# Design review: a helical minibinder against TsaE

The starting design was a 90-residue helical minibinder set against the tRNA threonylcarbamoyladenosine biosynthesis protein TsaE, from the Terrabacteria group.

Target sequence: MQLTTETEEETKTLAEGLAVALEAGDIISLTGDLGAGKTRFVQGLADGLGIKKPVTSPTFTIIKQYDDGRLPLYHFDVYRLNGPSDLRALGYEEYFFGDGITVIEWGDKINDLLPPDHLTIEFHRTTESVNRRTLVFTSRGQRSEQLKKVLEHE

Starting binder: MTLFQRIIRELGDLLRRTRRQAVKQAKKFKTLEEVLKFLQRVVGRMLGVPAEIAERFIEMARREFSLEELKEVMKTGDVSKLMEKAKEAS

Predicted structure:
Amino acid sequence: MQLTTETEEETKTLAEGLAVALEAGDIISLTGDLGAGKTRFVQGLADGLGIKKPVTSPTFTIIKQYDDGRLPLYHFDVYRLNGPSDLRALGYEEYFFGDGITVIEWGDKINDLLPPDHLTIEFHRTTESVNRRTLVFTSRGQRSEQLKKVLEHE
Amino acid sequence: MTLFQRIIRELGDLLRRTRRQAVKQAKKFKTLEEVLKFLQRVVGRMLGVPAEIAERFIEMARREFSLEELKEVMKTGDVSKLMEKAKEAS
Repeated sequence: MQLTTETEEETKTLAEGLAVALEAGDIISLTGDLGAGKTRFVQGLADGLGIKKPVTSPTFTIIKQYDDGRLPLYHFDVYRLNGPSDLRALGYEEYFFGDGITVIEWGDKINDLLPPDHLTIEFHRTTESVNRRTLVFTSRGQRSEQLKKVLEHE
Repeated sequence: MTLFQRIIRELGDLLRRTRRQAVKQAKKFKTLEEVLKFLQRVVGRMLGVPAEIAERFIEMARREFSLEELKEVMKTGDVSKLMEKAKEAS
């Protein structure tokens, strides 16, 4: 499935809509180049969850947790990891096992560690428009397919 | 090793790797159905067990175990009693 957004605000609004359907244990992997809209999407999810704190990518801390919304949000940025062992040292499965939502920027760097059932969103830029983004959604299981279908009806 | 025995072994390994969160989750559950719903999520989504098989596994656990027994499994990662029941059911 593929969707196009013309502005950063559209990207946030799309994510805000998805957040309504999120349940404990949902895993979302975000891929795409720097500046492609991944962090804007996470900000939209946080808005939809009712999180009031500013949301920024945890590029240096790897994991940041937000607890002031409807569900805990576990925000990962794995850009700086050298390999899967760095993430294992942080006890990453504790977050997947927990009662919140996990969103992983640069998630393609750790595909082998992701639970079988997750949603992948690829962010693509175009040379035709500075702000246009193409989002490609791939479901990896029954739950992620349900999430993908929520976006199809918007 | 039977299918349920493989599920139980992998569940035990996962519970021990995620002990802090497993203990936290176990403490908050007040009903058998809450524990079973959580275990069904874990078996299905984290261990990748097909939905029909996960449902059958959970039905066995519902029939054979109390809330407190399942909470103890979560807190300790000791799946020996689950393994015994899976061998009897197979």

All structures were computer models, and every effect on binding was predicted from them rather than measured.

The binder sat around the target's F97, enclosing it with L14 and L15 from helix 1, loop residue T18, Q21 and A22 from helix 2, and F38, V42 and M46 from helix 3. Around this patch, binder R17, K28 and R45 formed salt bridges with target E93, D99 and D26, respectively, while binder R41 hydrogen-bonded to the target backbone at A24, F97 and G98.

Each round made two replacements in the reference, the best design up to that point.

## Round 1: R20A and F38W

The R20A and F38W variant was probably a worse binder. Binder R20 had hydrogen-bonded to target E94 through its backbone, and F38 had rested against target F97. Tryptophan may have crowded that ring, but the variant could not be placed reliably on the target, leaving the cause open.

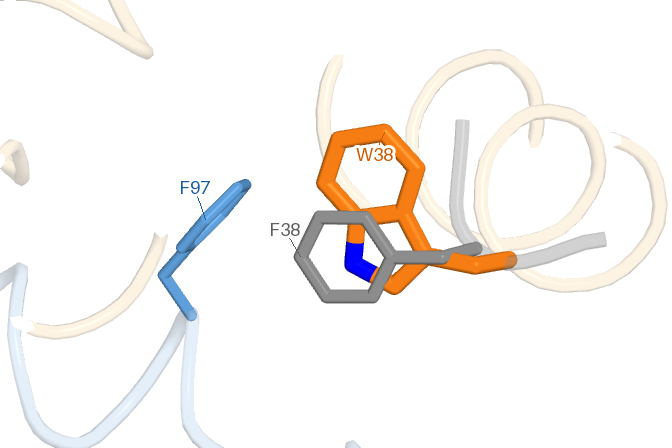
F38W beside target F97, with the old side chain gray, the new one orange and target residues blue. Dashes in these pictures mark polar contacts in a single prediction; some don't hold up in repeat predictions, and the text doesn't count them.

## Round 2: R20A and G48Y

Next to the reference, the R20A and G48Y variant was predicted to bind worse. G48, in a binder loop, had only grazed target P116, and tyrosine added bulk while restricting the backbone. Again no dependable binding mode emerged. The shared R20A came under suspicion, although alanine can still make a backbone hydrogen bond.

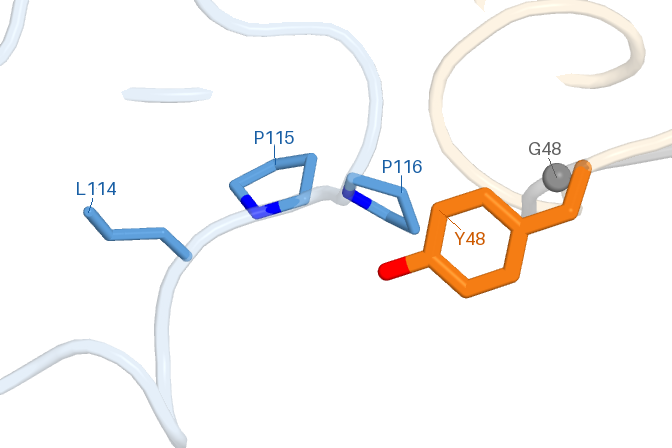
G48Y with target L114, P115 and P116.

## Round 3: Q25R and R41K

With Q25R and R41K, computed binding came out weaker. Binder Q25 had only brushed target G98 and D99, whereas R41 had bonded to the backbone of several target residues. Lysine keeps the charge but lacks arginine's broad fan of hydrogen-bond donors. That was a plausible cause, though the variant's placement was too uncertain to check.

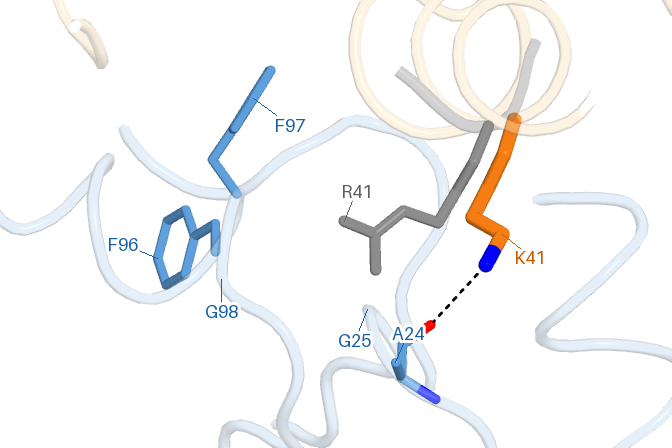
R41K with target A24, G25, F96, F97 and G98.

## Round 4: T18V and A51P

Once T18V and A51P were present, the binder's predicted hold tightened greatly, and both were carried forward. V18 touched target E93, E94 and F97 as threonine had, but with a methyl replacing the hydroxyl, which probably suited the aromatic ring. P51, in helix 4, turned a glancing contact with target Q142 into close packing.

Elsewhere, binder Q25 gained contact with target F97 and a hydrogen bond to D99, and R41 bonded to the backbone of target F96.

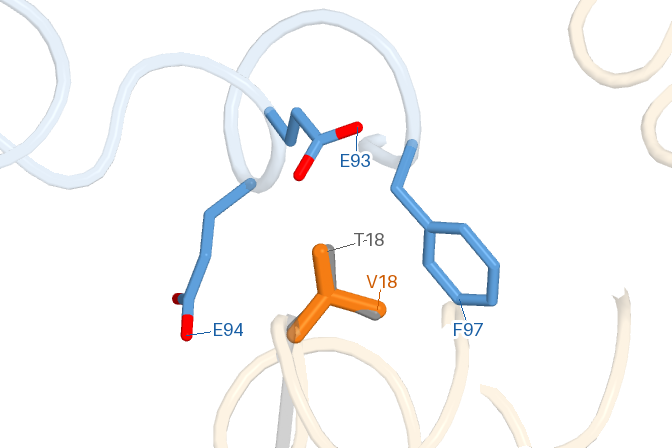
T18V with target E93, E94 and F97.

## Round 5: Q5E and R19P

Q5E with R19P probably made a worse binder. Binder position 5 had no lasting contact with the target, and position 19 only skimmed target E94 as either arginine or proline. The contacts did not explain the decline.

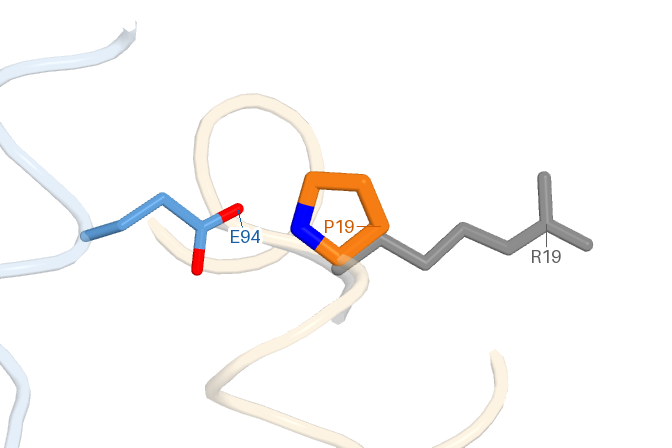
R19P near target E94.

## Round 6: R19K and R45L

Against the reference, the R19K and R45L variant was predicted to bind far worse. Position 19 kept its charge and its faint contact with target E94. L45 still lay against target D117 and R143 and added G25, but it could not keep arginine's salt bridge to D26. Binder R41 also lost its bond to the target's F96 backbone. Putting a hydrocarbon beside an acidic group seemed the likelier cost.

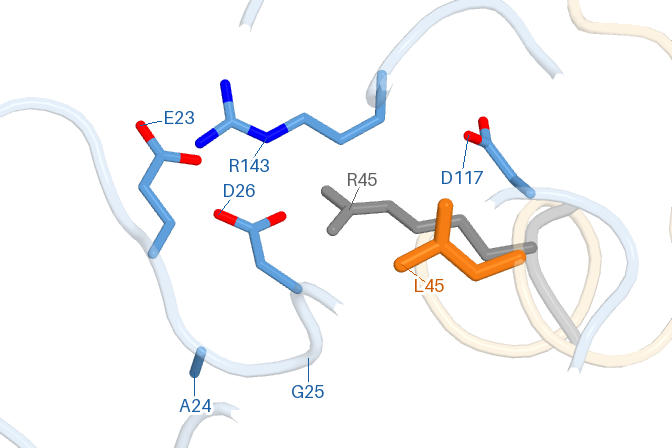
R45L with target E23, A24, G25, D26, D117 and R143.

## Round 7: Q21E and A61L

With Q21E and A61L, predicted binding was about equal to that of the reference, which was retained. E21 preserved glutamine's packing on target E94, F97 and G98, and its negative charge near E94 was apparently tolerated. Binder position 61 made no steady contact before or after.

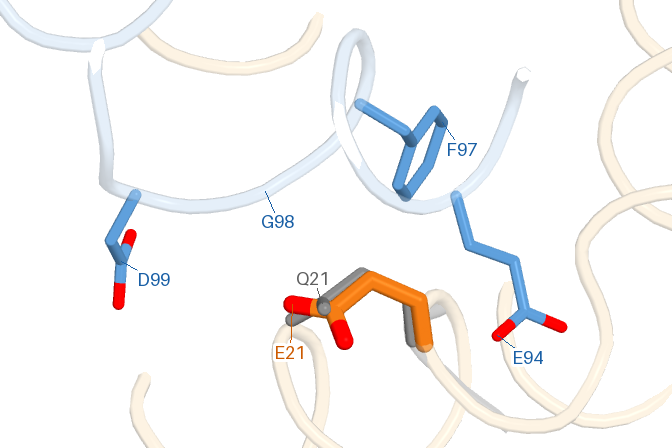
Q21E with target E94, F97, G98 and D99.

## Round 8: V18T and R41K

Given V18T and R41K, the modelled hold loosened sharply. Threonine restored a hydroxyl where valine had met target E93, E94 and F97, and lysine replaced the arginine bonded to the target backbone at A24, F96, F97 and G98. As in round 3, a K41 design found no convincing position, but either replacement could have contributed.

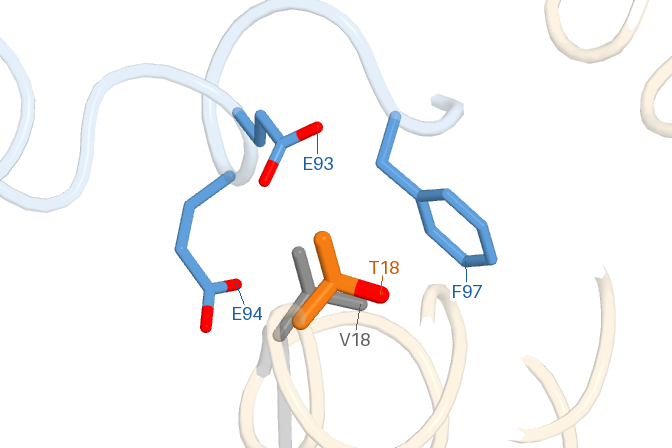
V18T with target E93, E94 and F97.

## Round 9: Q21E and F38K

The Q21E and F38K variant was probably a better binder, and it became the reference. E21 behaved as in round 7. K38 still packed on target F97, as phenylalanine had, while adding a hydrogen bond to its backbone and a salt bridge to D99. Since Q21E had appeared in a neutral pair, lysine's combination of a greasy stem and a charged tip was the likelier source of the gain.

Binder Q25 moved its hydrogen bond from target D99 to the F97 backbone, while L14 stopped packing on target F97 and R41 on target G25.

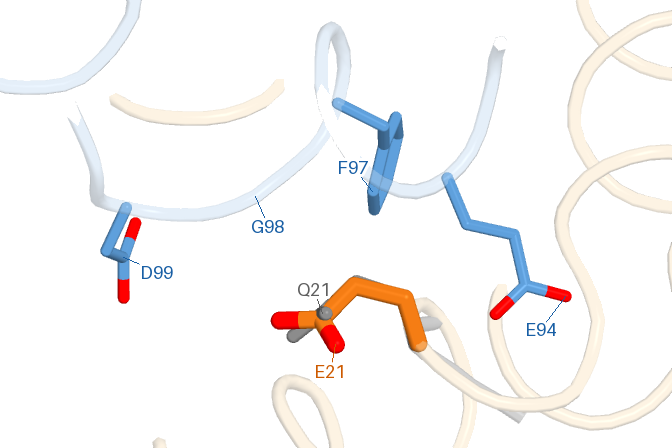
Q21E with target E94, F97, G98 and D99.

## Round 10: L14F and Q25Y

Compared with the reference, the L14F and Q25Y variant was expected to bind worse. F14 pressed on target E93 and F97, which leucine had scarcely reached. Y25 spread across target F97, G98 and D99, bonding to the backbone of D99 instead of F97.

Binder R41 and M46 gained contacts too, but M46 and M74 came away from target F97, and E21 from target G98. The new rings may have displaced existing packing.

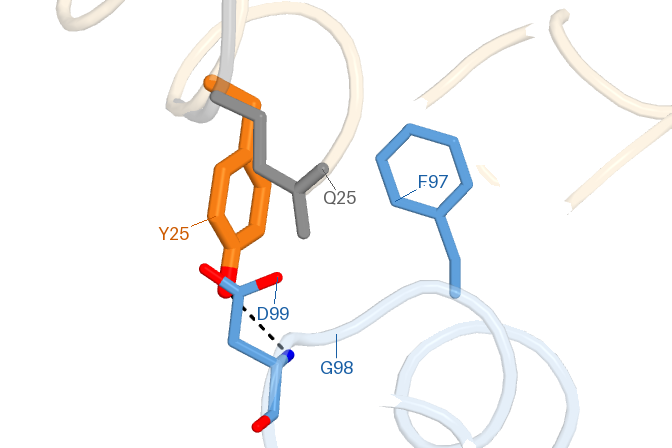
Q25Y with target F97, G98 and D99.

## Round 11: V42Y and R45Y

With V42Y and R45Y, computed binding came out far weaker. Binder V42 had sat against target F97, where tyrosine may not have fitted, and Y45 could not replace the salt bridge to target D26. No trustworthy arrangement of the complex was found, so the two effects could not be separated.

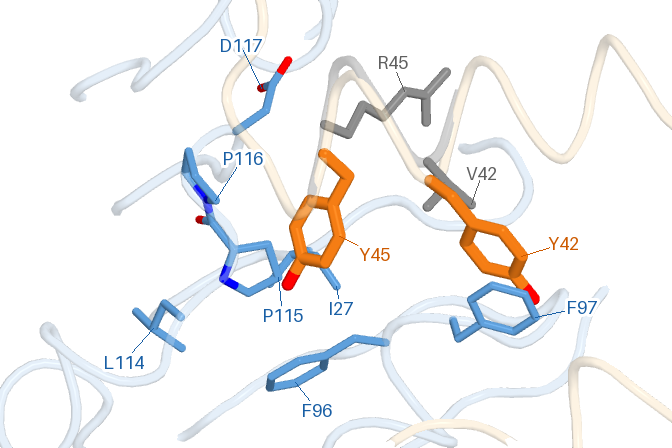
V42Y and R45Y, laid onto the earlier design's pose, with target I27, F96, F97, L114, P115, P116 and D117.

## Round 12: R19P and M60F

With R19P and M60F in place, the predicted hold tightened, and both entered the reference. Position 19 still only skimmed target E94, and position 60 had no persistent target contact. Binder R20 gained a backbone hydrogen bond to target E94 and R41 a bond to the target's F97 backbone, while Q25 lost its bond and packing at F97.

The benefit was presumably indirect, perhaps through the binder's own packing. R19P had also been part of the weaker pair in round 5, so proline could not be credited alone.

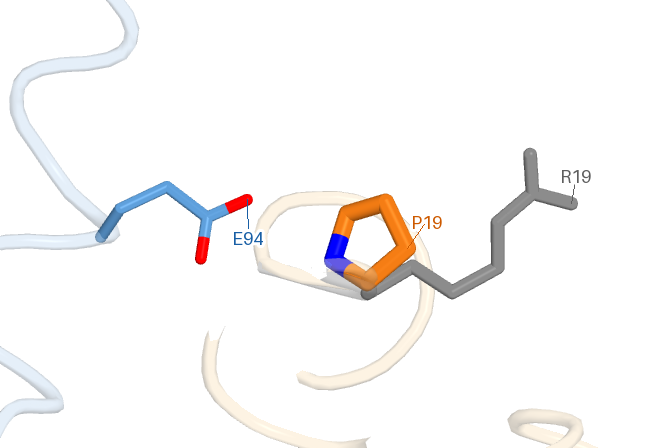
R19P near target E94.

## Round 13: R41V and R45L

R41V with R45L probably made a far worse binder, and its position on the target was unresolved. Neither new side chain could form hydrogen bonds, whereas the arginines had engaged the target backbone at A24, F97 and G98 and the charge of D26. Losing these polar anchors was the likely explanation.

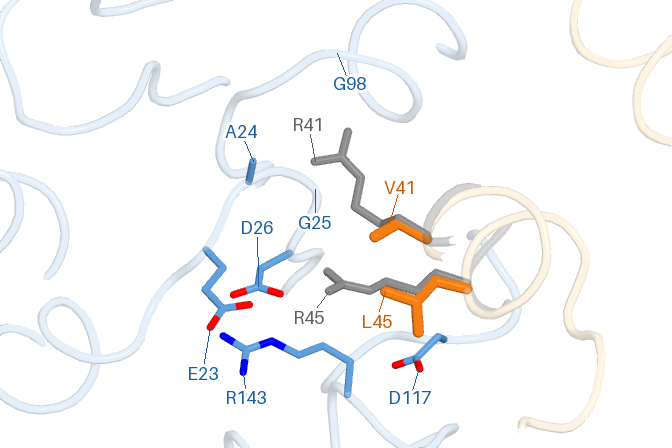
R41V and R45L, laid onto the earlier design's pose, with target E23, A24, G25, D26, G98, D117 and R143.

## Round 14: E21R and R45L

Beside the reference, the E21R and R45L variant was predicted to bind far worse. R21 kept its packing, removed the like-charge pairing with target E94 and hydrogen-bonded to target Y74. However, L45 gave up the links to target D26 and the A24 backbone, and binder R41 lost its bonds to the target backbone at F97 and G98. The echo of round 6 pointed to R45L.

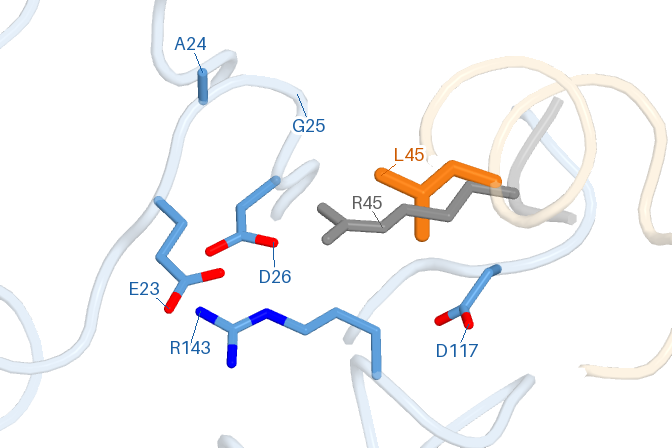
R45L with target E23, A24, G25, D26, D117 and R143.

## Round 15: R45A and L47Y

With R45A and L47Y, modelled binding came out much weaker. A45 lost arginine's contacts and merely brushed target P115 and P116. Y47 packed on target P116, which leucine had hardly touched, and bonded to the L114 backbone. Binder L14 and Q25 regained packing on target F97.

Binder R41 traded its bonds to target F97 and G98 for one to the G25 backbone, suggesting that R45 had helped keep it in position.

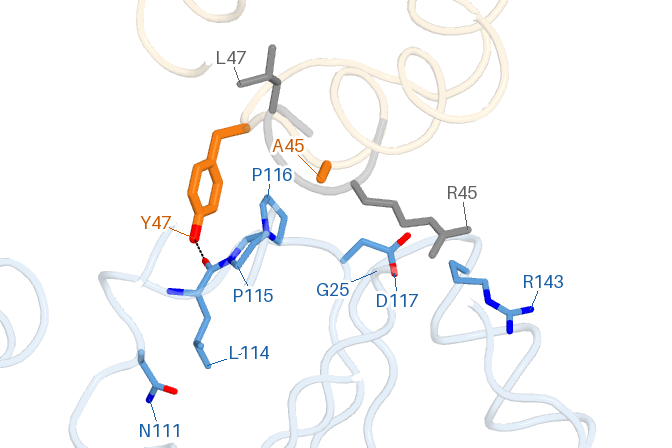
R45A and L47Y with target G25, N111, L114, P115, P116, D117 and R143.

## Round 16: I8S and P51A

Given I8S and P51A, the predicted hold stayed about the same, and the reference stood. Binder position 8 had no regular target contact, and A51 retreated to a light touch on target Q142. Proline's packing thus seemed dispensable, making T18V the likelier source of the gain in round 4.

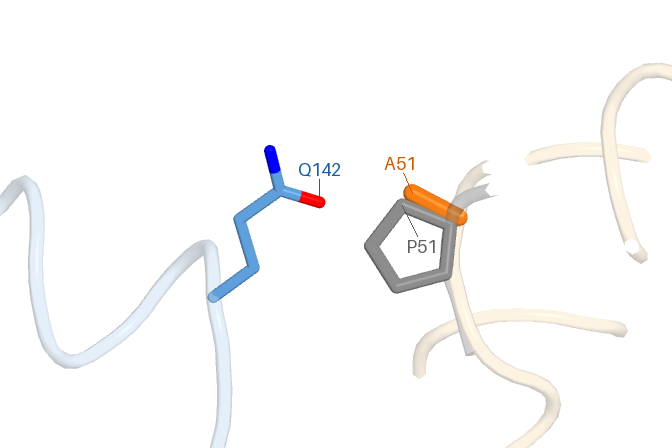
P51A near target Q142.

## Round 17: Q25A and M46F

The Q25A and M46F variant was probably a far worse binder. A25 lost glutamine's faint contacts with target F97, G98 and D99. F46 kept methionine's packing on target F96 and F97 and reached P115, while binder R20 settled against target E94. Yet R41 lost its bonds to the target backbone at F97 and G98, perhaps because the rigid ring shifted helix 3.

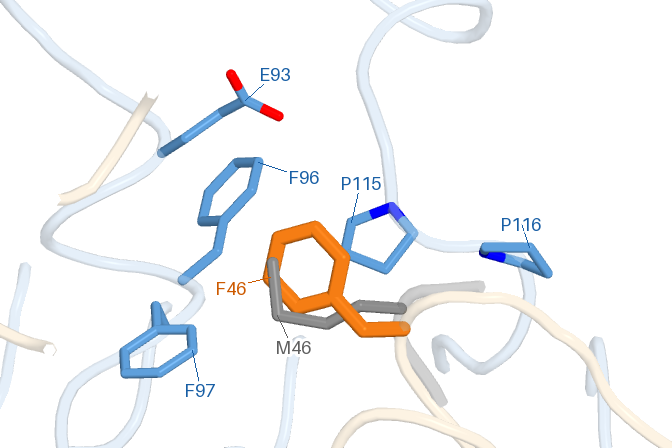
M46F with target E93, F96, F97, P115 and P116.

## The best design and what TsaE wants

The best design came from round 12 and carried T18V, R19P, Q21E, F38K, A51P and M60F. Its interface was modelled confidently, and it was predicted to bind far better than the start.

Final binder: MTLFQRIIRELGDLLRRVPREAVKQAKKFKTLEEVLKKLQRVVGRMLGVPPEIAERFIEFARREFSLEELKEVMKTGDVSKLMEKAKEAS

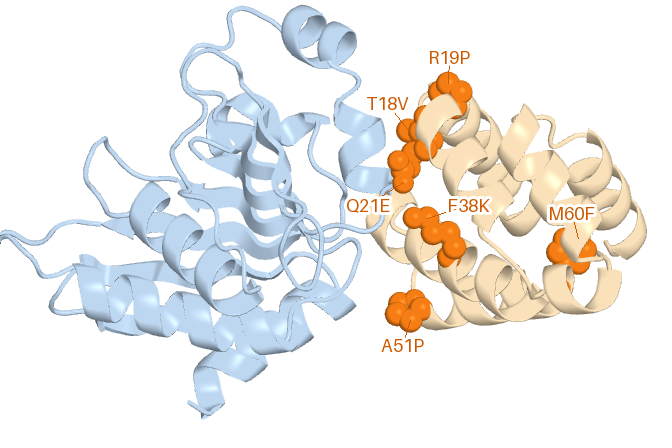
The final complex, with the target pale blue, the binder pale orange and side chains that differ from the start as orange spheres.

The predictions favored a close nonpolar enclosure for target F97, built from binder L15, V18, A22, V42, M46 and M74, with valine apparently preferable to threonine at 18. At the rim they favored long side chains with polar tips. Binder R17 and K28 paired with target E93 and D99, R20 and E21 made backbone bonds to target E94, and K38 both packed on F97 and bonded to its backbone, though its salt bridge did not persist in the final model.

The clearest preference was for arginine at binder positions 41 and 45, the first to bond to the target backbone at A24, F97 and G98, and the second to pair with D26. Every variant that replaced either was predicted to be weaker, even with lysine at 41, although each carried a second replacement.

The predictions argued against larger aromatic side chains around target F97, since pairs placing them at binder positions 14, 25, 38, 42 or 46 all fared worse. Extra contacts toward target P115 and P116 never came with a gain, and were a poor trade wherever the arginines lost their bonds.